Mutations of a minibinder against a bacterial DUF1499 domain-containing protein

The target was a bacterial DUF1499 domain-containing protein, with the sequence: MPLPFLRGRPRNIGLLNGRLNACPSSPNCVSSDAVTARHAIDPLHLSIAPAAAWISAVTAVRTSVRTRIVTETPDYLHAECTSALFGFVDDLELHLRPDEHIIAVRSASRLGYADFGVNRSRVEKLRAMLREQGVAS

The starting minibinder had the sequence: DDPKRPGETPAEHIRRFLIKQYREAAARYGGFAVYLESQPDDGEDPAEKRRRIDRFRRLAASAAAVLALLL

A model of the two together, with the target as the first chain:
């Protein structure tokens, strides 16, 4: 792994004060907790009971190609997503919020500036899968 | 990743996959060079920083050259 952005996990992974960490200024991060249009993305709006939706969402991530779950708890997930050819690593995070009836999401590249829309596409692909299952709207 | 489309030959599918991969690589390598260049000096050897920036610029240029051949 000779490239700097593949070296290790960034320190901005996890929850801070019950929320996903802020996106940096670069456009290679999307978060449902972000307010800036560049970084904003809708959370996963749940159509079934939150605990059941969580099981389905975790399963969808676990079975996704080149995706490795790093941390899994009853309400939080961190996964590393690796690109097919060049080995780029992005971090996907999910946070179950039962009271809001959502799963909050964050997808971010480790270093660099541009991601060719990959992080937004990853989240929208997950949303589409869960929508097809009747789990999200 | 992206499934084969109706009527798409295996060669067309592979070409579309490679185009997507090389576009992403050009953007990420190029973006990383811009990022490194924008960072304040933090005690890193300036020659080493320049060599890293140049490496990522060359990777981006190589990815773009391959992309041009695929398009």
């Amino acid at each position: 792994m000779p490239l700097p952005f593949l070296r290790g996990r960034p320190r901005n992974i996890g929850l801070l004060n019950g929320r996903l960490n802020a996106c940096p200024s670069s456009p290679n991060c999307v978060s449902s907790d972000a307010v800036t249009a560049r970084h904003a993305i809708d959370p996963l709006h749940l159509s079934i009971a939150p605990a059941a939706a969580w099981i389905s969402a975790v399963t969808a991530v676990r079975t996704s190609v080149r995706t490795r779950i790093v941390t899994e708890t009853p309400d939080y997930l961190h996964a590393e997503c690796t690109s097919a050819l060049f080995g780029f690593v992005d971090d996907l995070e999910l946070h179950l919020r039962p009271d809001e009836h959502i799963i909050a999401v964050r997808s971010a590249s480790r270093l660099g500036y541009a991601d060719f829309g990959v992080n937004r596409s990853r989240v929208e692909k997950l949303r589409a899968m869960l929508r097809e299952q009747g789990v999200a709207s | 990743d992206d499934p084969k489309r109706p009527g798409e030959t295996p060669a067309e599918h592979i070409r579309r996959f490679l185009i997507k991969q090389y576009r992403e690589a050009a953007a990420r390598y190029g973006g990383f060079a811009v990022y490194l260049e924008s960072q304040p000096d933090d005690g890193e050897d300036p020659a080493e920083k320049r060599r890293r920036i140049d490496r990522f610029r060359r990777l981006a240029a190589s990815a773009a050259a391959v992309l041009a051949l695929l398009l």

All structures and outcomes were predicted by computation, and none was measured experimentally.

The first trial put isoleucine in place of Asp1, in the binder's N-terminal loop, and gave a poorer predicted binder. The aspartate had formed a salt bridge with target Arg66, whereas isoleucine found no stable partner. Loss of the charge pair probably explained the result, and the starting design remained the running best.

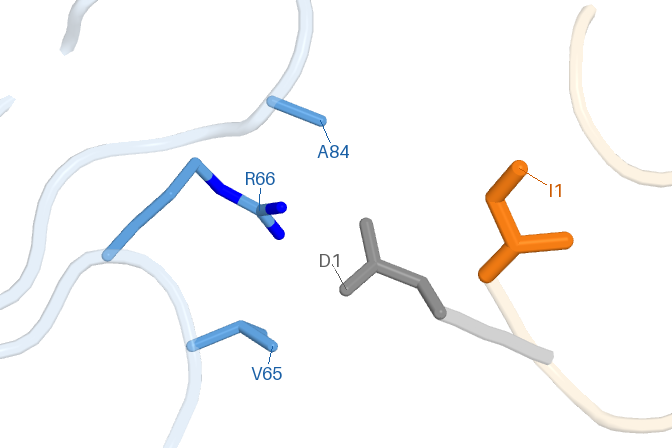
Isoleucine (orange) in place of binder Asp1 (gray), with target Val65, Arg66 and Ala84 in blue. The close-ups each come from a single predicted structure, whose polar contacts are dashed; the text follows the consensus of the predictions, so the two can differ.

Phenylalanine in place of Lys20, in the binder's first helix, was predicted to strengthen binding. The lysine had sat near another positive charge, target Lys125, while the new ring lay against target Phe116. Binder Glu24 also reached Phe116 and left the vicinity of the like-charged target Asp90. Less repulsion and more nonpolar contact may both have helped. The mutation was carried forward.

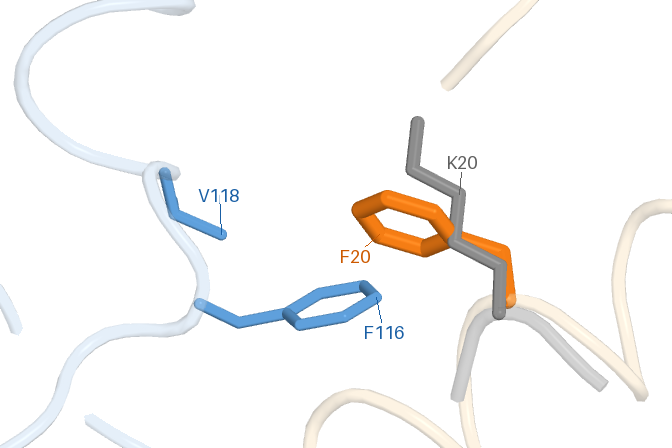
Phenylalanine in place of binder Lys20, with target Phe116 and Val118.

With tyrosine in place of Gly31, further along that helix, the design ranked far worse. Glycine had only grazed target Tyr113 and Ala114. Tyrosine rested on Gly112 and Tyr113 of this target loop, but binder Glu24 lost target Phe116 and Val118, and binder Arg28 lost target Asp115. The large ring seemed to gain its contacts by displacing others, and it was not kept.

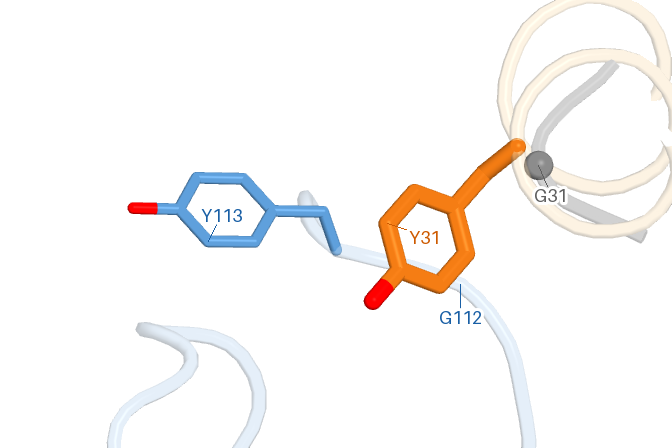
Tyrosine in place of binder Gly31 beside target Gly112 and Tyr113, with the earlier binder superposed on the new pose.

Alanine in place of Glu24, also in the first helix, was expected to reduce affinity sharply. Glutamate had lain against target Phe116 and Val118, but alanine made no lasting contact, and binder Arg28 lost both its hydrogen bond to target Ser109 and its contact with Asp115. Glu24, which was retained, may have both covered the target surface and steadied the arginine one turn away.

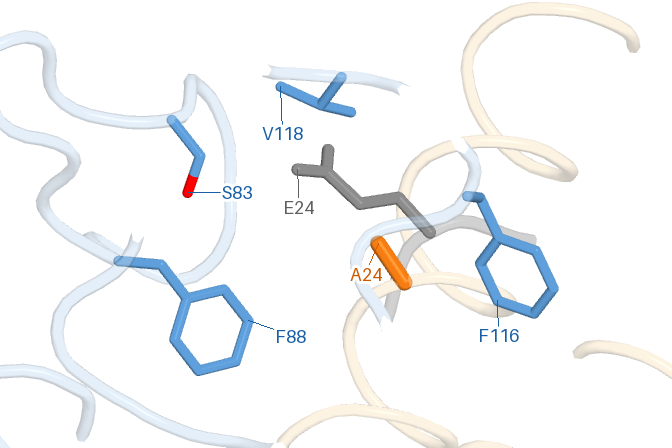
Alanine in place of binder Glu24, with target Ser83, Phe88, Phe116 and Val118.

The next trial, histidine in place of Arg28 in the first helix, produced a far poorer predicted binder. Arginine had touched target Phe88 and Asp115, paired with Asp90 and hydrogen-bonded to Ser109. The variant could not be placed reliably on the target and was dropped. Histidine is shorter and mostly uncharged, so it presumably could not reproduce this network.

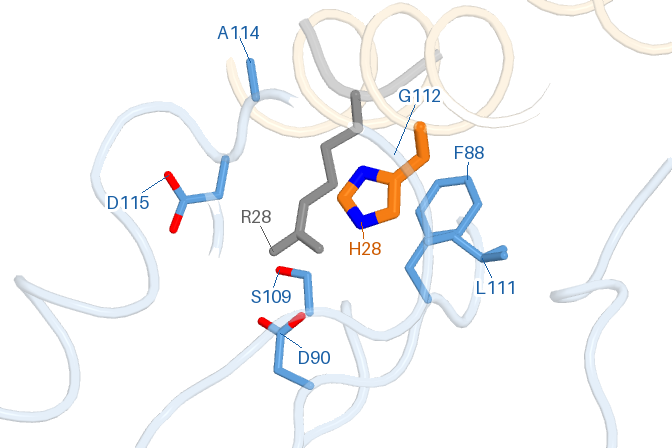
Histidine in place of binder Arg28, with target Phe88, Asp90, Ser109 and Asp115.

Glycine in place of Arg23, in the same helix, ranked better and became part of the running best. The arginine had leaned on target Phe116, which glycine hardly reached, but binder Phe20 gained target Val118 and binder Phe56 gained target Leu3. Although glycine generally destabilizes helices, removing a long side chain here may have let the binder settle more closely.

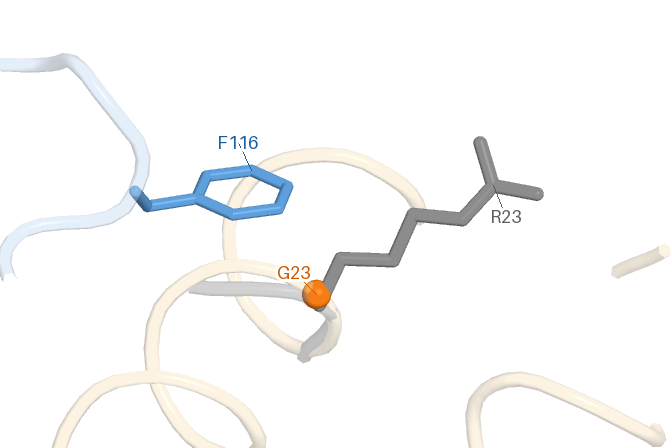
Glycine in place of binder Arg23, with target Phe116.

Three mutations then came together: tryptophan in place of Ala25 and isoleucine in place of Ala27 in the first helix, and leucine in place of Arg52 in the second. The set was predicted to weaken binding greatly and was discarded. Ala25 had nestled against target Phe86 and Phe88, Ala27 had met target Phe116, and Arg52 had no consistent partner. The variant yielded no dependable complex. Crowding by tryptophan was a plausible cause, but the trial did not isolate it.

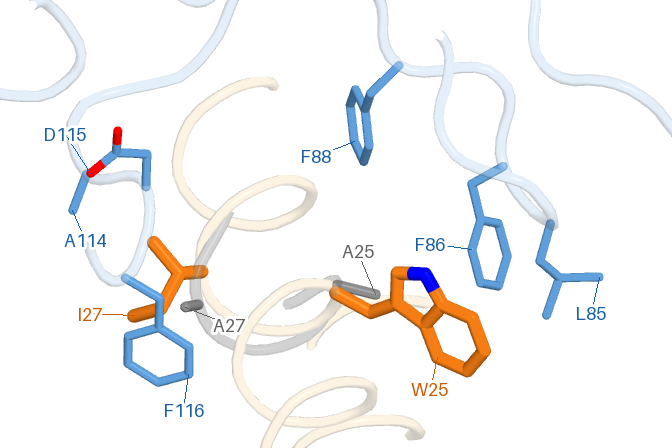
Tryptophan in place of binder Ala25 and isoleucine in place of Ala27, with target Phe86, Phe88 and Phe116.

Glutamate in place of Asp2, in the N-terminal loop, left predicted binding about the same. The aspartate had no regular partner in this design, and the longer glutamate formed a salt bridge with target Lys125, while binder Phe56 lost target Leu3. A charge pair on a loop may add little when water competes for both partners. Asp2 stayed.

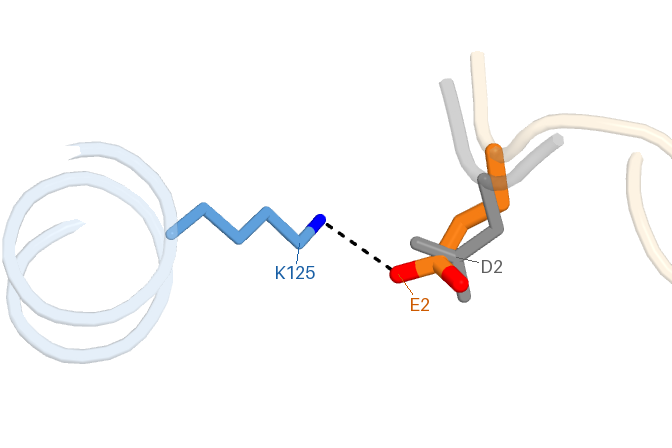
Glutamate in place of binder Asp2, with target Lys125.

Valine in place of Ala27, serine in place of Gly31 and tryptophan in place of Tyr35, all in the first helix, were together expected to enhance affinity. Valine kept alanine's contact with target Phe116 and added Ala114. Serine fitted against target Tyr113 and Ala114, which glycine had only brushed, and hydrogen-bonded to the Ala114 backbone. Tryptophan lay on Tyr113 as tyrosine had. A closer fit to this target loop probably accounted for the gain, though no single mutation could be credited. All three entered the running best.

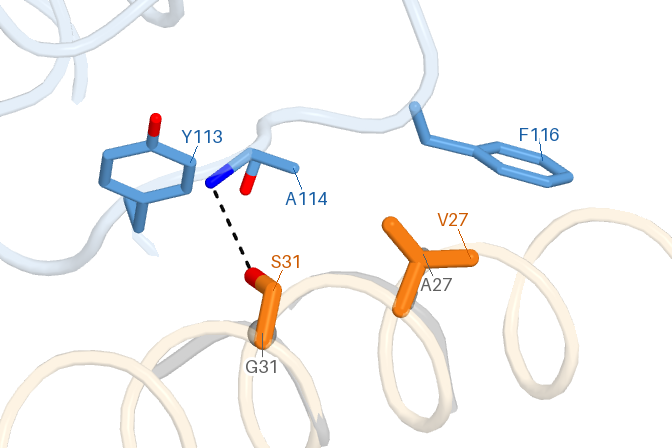
Serine in place of binder Gly31 and valine in place of Ala27, with target Tyr113, Ala114 and Phe116.

A variant with proline in place of Tyr29 ranked far worse and was set aside. From within the first helix, the tyrosine had engaged target Phe86 and Phe88, and the variant had no trustworthy bound arrangement. Proline removed the aromatic ring and, lacking a backbone amide hydrogen, probably disrupted the helix as well.

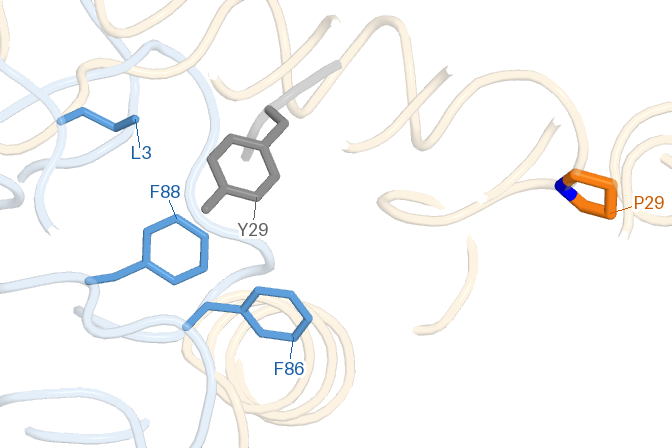
Proline in place of binder Tyr29, superposed on the earlier design's pose, with target Leu3, Phe86 and Phe88.

In the second helix, glutamine in place of Phe56 made little difference to expected affinity. The ring's contact with target Phe5 disappeared without replacement, as did a salt bridge that binder Asp2 by then formed with target Lys125. Both interactions appeared peripheral, and the running best was unchanged.

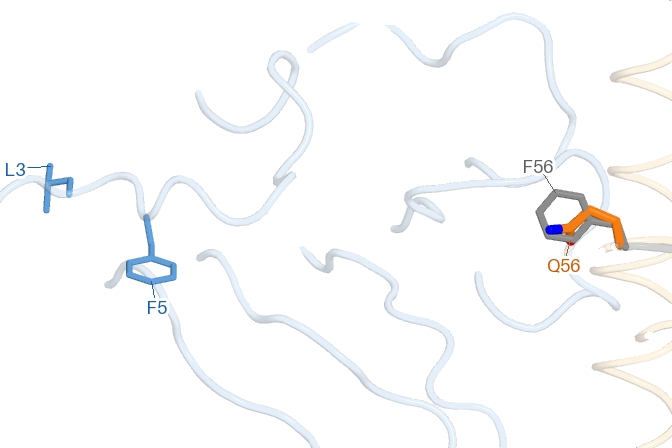
Glutamine in place of binder Phe56, with target Leu3 and Phe5.

Alanine in place of Asp2, back in the N-terminal loop, ranked about level with the running best and was not adopted. It gave up the salt bridge to target Lys125 and made no other stable contact. Together with the glutamate trial, this suggested that neither making nor breaking the pair mattered much.

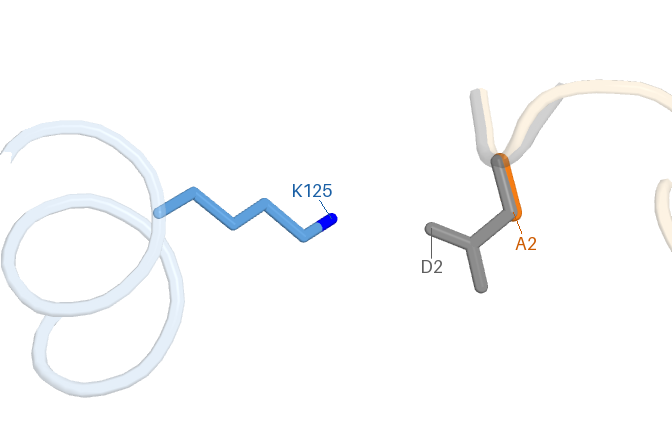
Alanine in place of binder Asp2, with target Lys125.

Threonine in place of Ser31, in the first helix, gave a comparable predicted binder. It preserved the contacts with target Tyr113 and Ala114 and the hydrogen bond to the Ala114 backbone, although binder Phe56 lost target Phe5. Either small hydroxyl side chain apparently suited this site, and serine was retained.

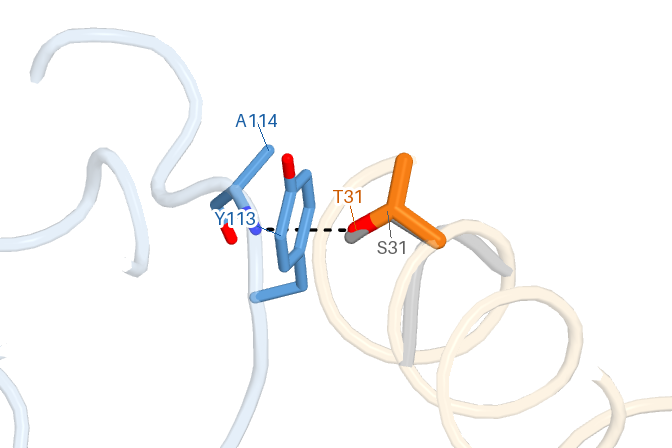
Threonine in place of binder Ser31, with target Tyr113 and Ala114.

Another trial in that helix combined phenylalanine in place of Val27, glycine in place of Ser31 and tyrosine in place of Trp35. It was predicted to weaken binding and was not carried forward. Position 27 still met target Ala114 and Phe116, and position 35 still met target Tyr113, but glycine lost the backbone hydrogen bond and scarcely reached Tyr113. That was the most visible loss, although the other two mutations may have contributed.

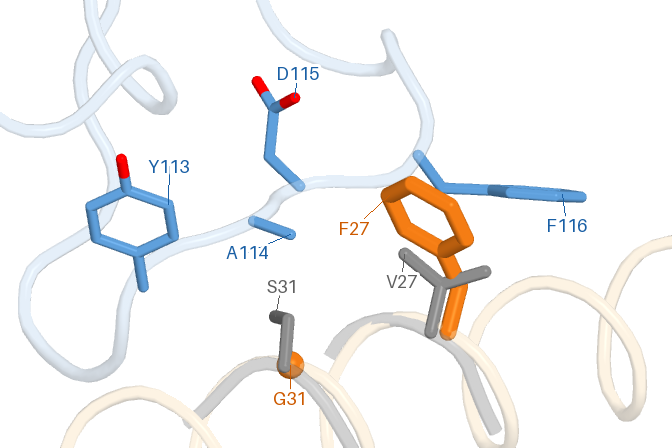
Phenylalanine in place of binder Val27 and glycine in place of Ser31, with target Tyr113, Ala114 and Phe116.

Isoleucine in place of Ala25, in the first helix, was expected to reduce affinity greatly. Alanine had contacted both target Phe86 and Phe88, while isoleucine kept only Phe86. Binder Gln21 also lost its hydrogen bond to the backbone of target Leu85, and binder Tyr22 lost Phe86. The larger, branched side chain probably wedged the helix away from a close-fitting surface. Alanine remained.

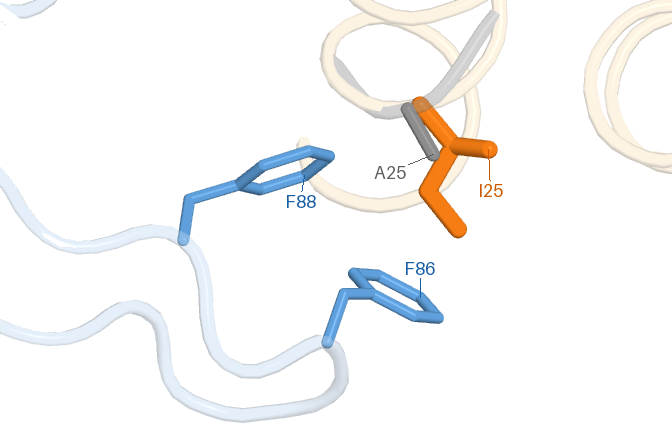
Isoleucine in place of binder Ala25, with target Phe86 and Phe88.

Glutamine in place of Asp1 in the loop, with glutamate in place of Phe20 and serine in place of Val27 in the first helix, ranked worse. Glutamine traded the salt bridge with target Arg66 for a hydrogen bond to the Val65 backbone. Glutamate gave up target Val118 and only skimmed Phe116, while serine lost target Ala114 but hydrogen-bonded to the Phe116 backbone. Binder Glu24 also came near target Asp90 again. The new hydrogen bonds apparently did not offset the combined costs, and the set was dropped.

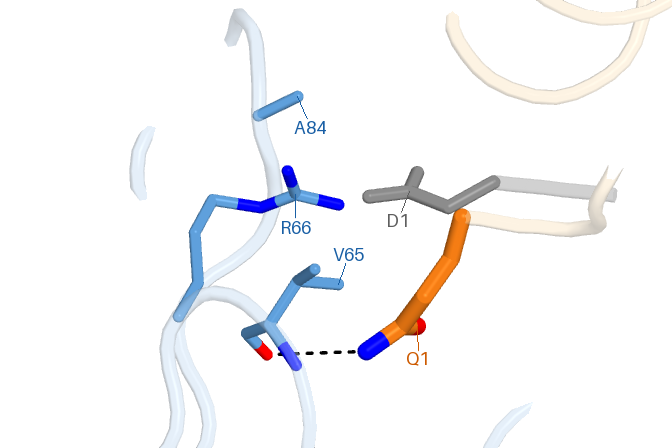
Glutamine in place of binder Asp1, with target Val65, Arg66 and Ala84.

Methionine in place of Glu24, lysine in place of Arg28 and valine in place of Phe32, all in the first helix, made a much poorer predicted binder. Methionine kept target Phe88 and Phe116 but exchanged Val118 for Asp115, and position 32 shifted from target Gly112 to Leu111. Lysine kept Phe88 and hydrogen-bonded to the Leu111 backbone, but lost target Asp90, Ser109 and Asp115. Positive charge alone may therefore have been insufficient at position 28, although the three effects could not be separated. None was kept.

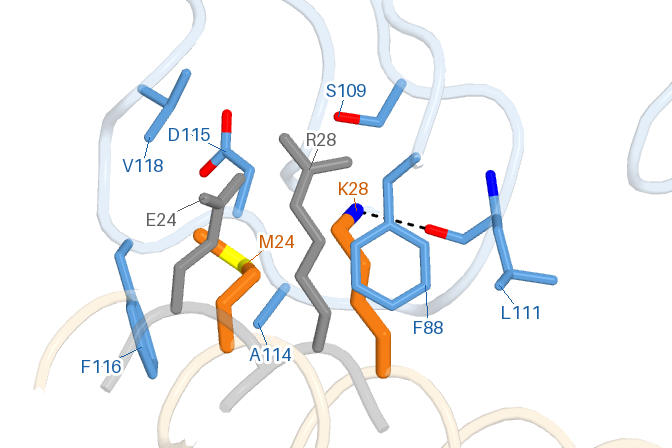
Lysine in place of binder Arg28 and methionine in place of Glu24, with target Phe88, Ser109, Leu111 and Phe116.

Tryptophan in place of Arg28 was predicted to weaken binding severely. No credible complex emerged, so nothing could be seen to replace arginine's links to target Asp90 and Ser109. The rigid, neutral indole was presumably ill suited to a site that accommodated a flexible chain with a charged, hydrogen-bonding tip. Arginine stayed in the running best.

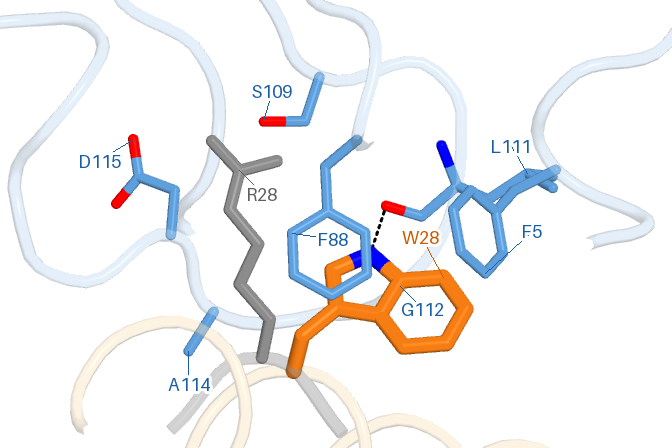
Tryptophan in place of binder Arg28, with target Phe88, Ser109, Leu111 and Asp115.

With isoleucine in place of Glu24, one helical turn earlier, the design ranked far worse and was not kept. Isoleucine touched target Phe88, Phe116 and Val118 just as glutamate had, so its own contacts did not explain the result. Elsewhere, binder Gln21 lost its hydrogen bond to target Leu85, and binder Asp2 its salt bridge with target Lys125, which hinted at a shift in how the binder sat.

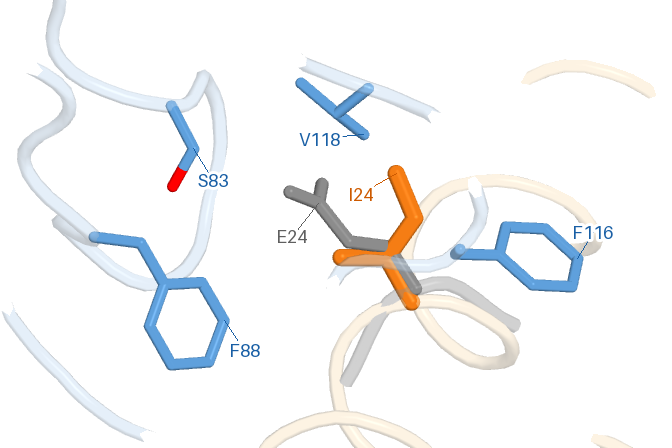
Isoleucine in place of binder Glu24, with target Ser83, Phe88, Phe116 and Val118.

The best design overall came from the ninth trial and differed from the start by Phe20, Gly23, Val27, Ser31 and Trp35. It ranked far better than the starting design, and its interface was predicted with confidence. Its sequence was: DDPKRPGETPAEHIRRFLIFQYGEAAVRYGSFAVWLESQPDDGEDPAEKRRRIDRFRRLAASAAAVLALLL

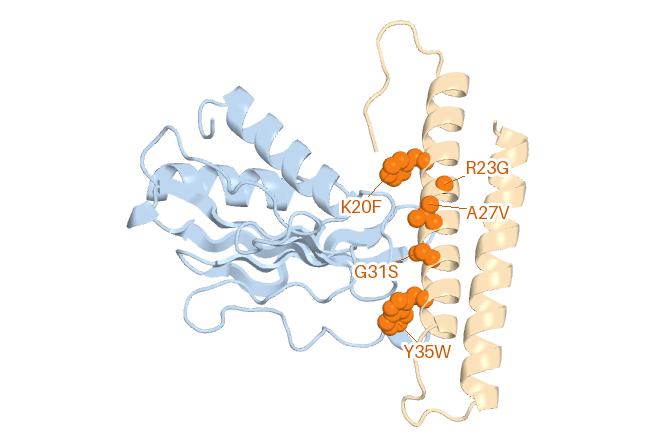
The whole final complex, with the target pale blue, the binder pale orange and the side chains that differ from the start as orange spheres.

The predictions favored a binder whose first helix lay closely against target Phe86 and Phe88 and the target loop from Gly112 to Phe116. At its center they favored Arg28, reaching target Asp90 and Ser109, and Glu24, for which neither alanine nor isoleucine could substitute. A small Ala25 and an aromatic Tyr29 suited the two target phenylalanines, although position 29 was tested only with proline. Along the target loop and Val118, the preferred binder residues were phenylalanine over lysine at 20, glycine over arginine at 23, and serine or threonine at 31 in combination with Val27 and Trp35. Aspartate was favored at position 1, opposite target Arg66, whereas binder positions 2 and 56 tolerated the changes tried. The predictions disfavored bulk at 25 or 31, proline at 29, and every tested replacement of Glu24 or Arg28, even when the new side chain still touched the target.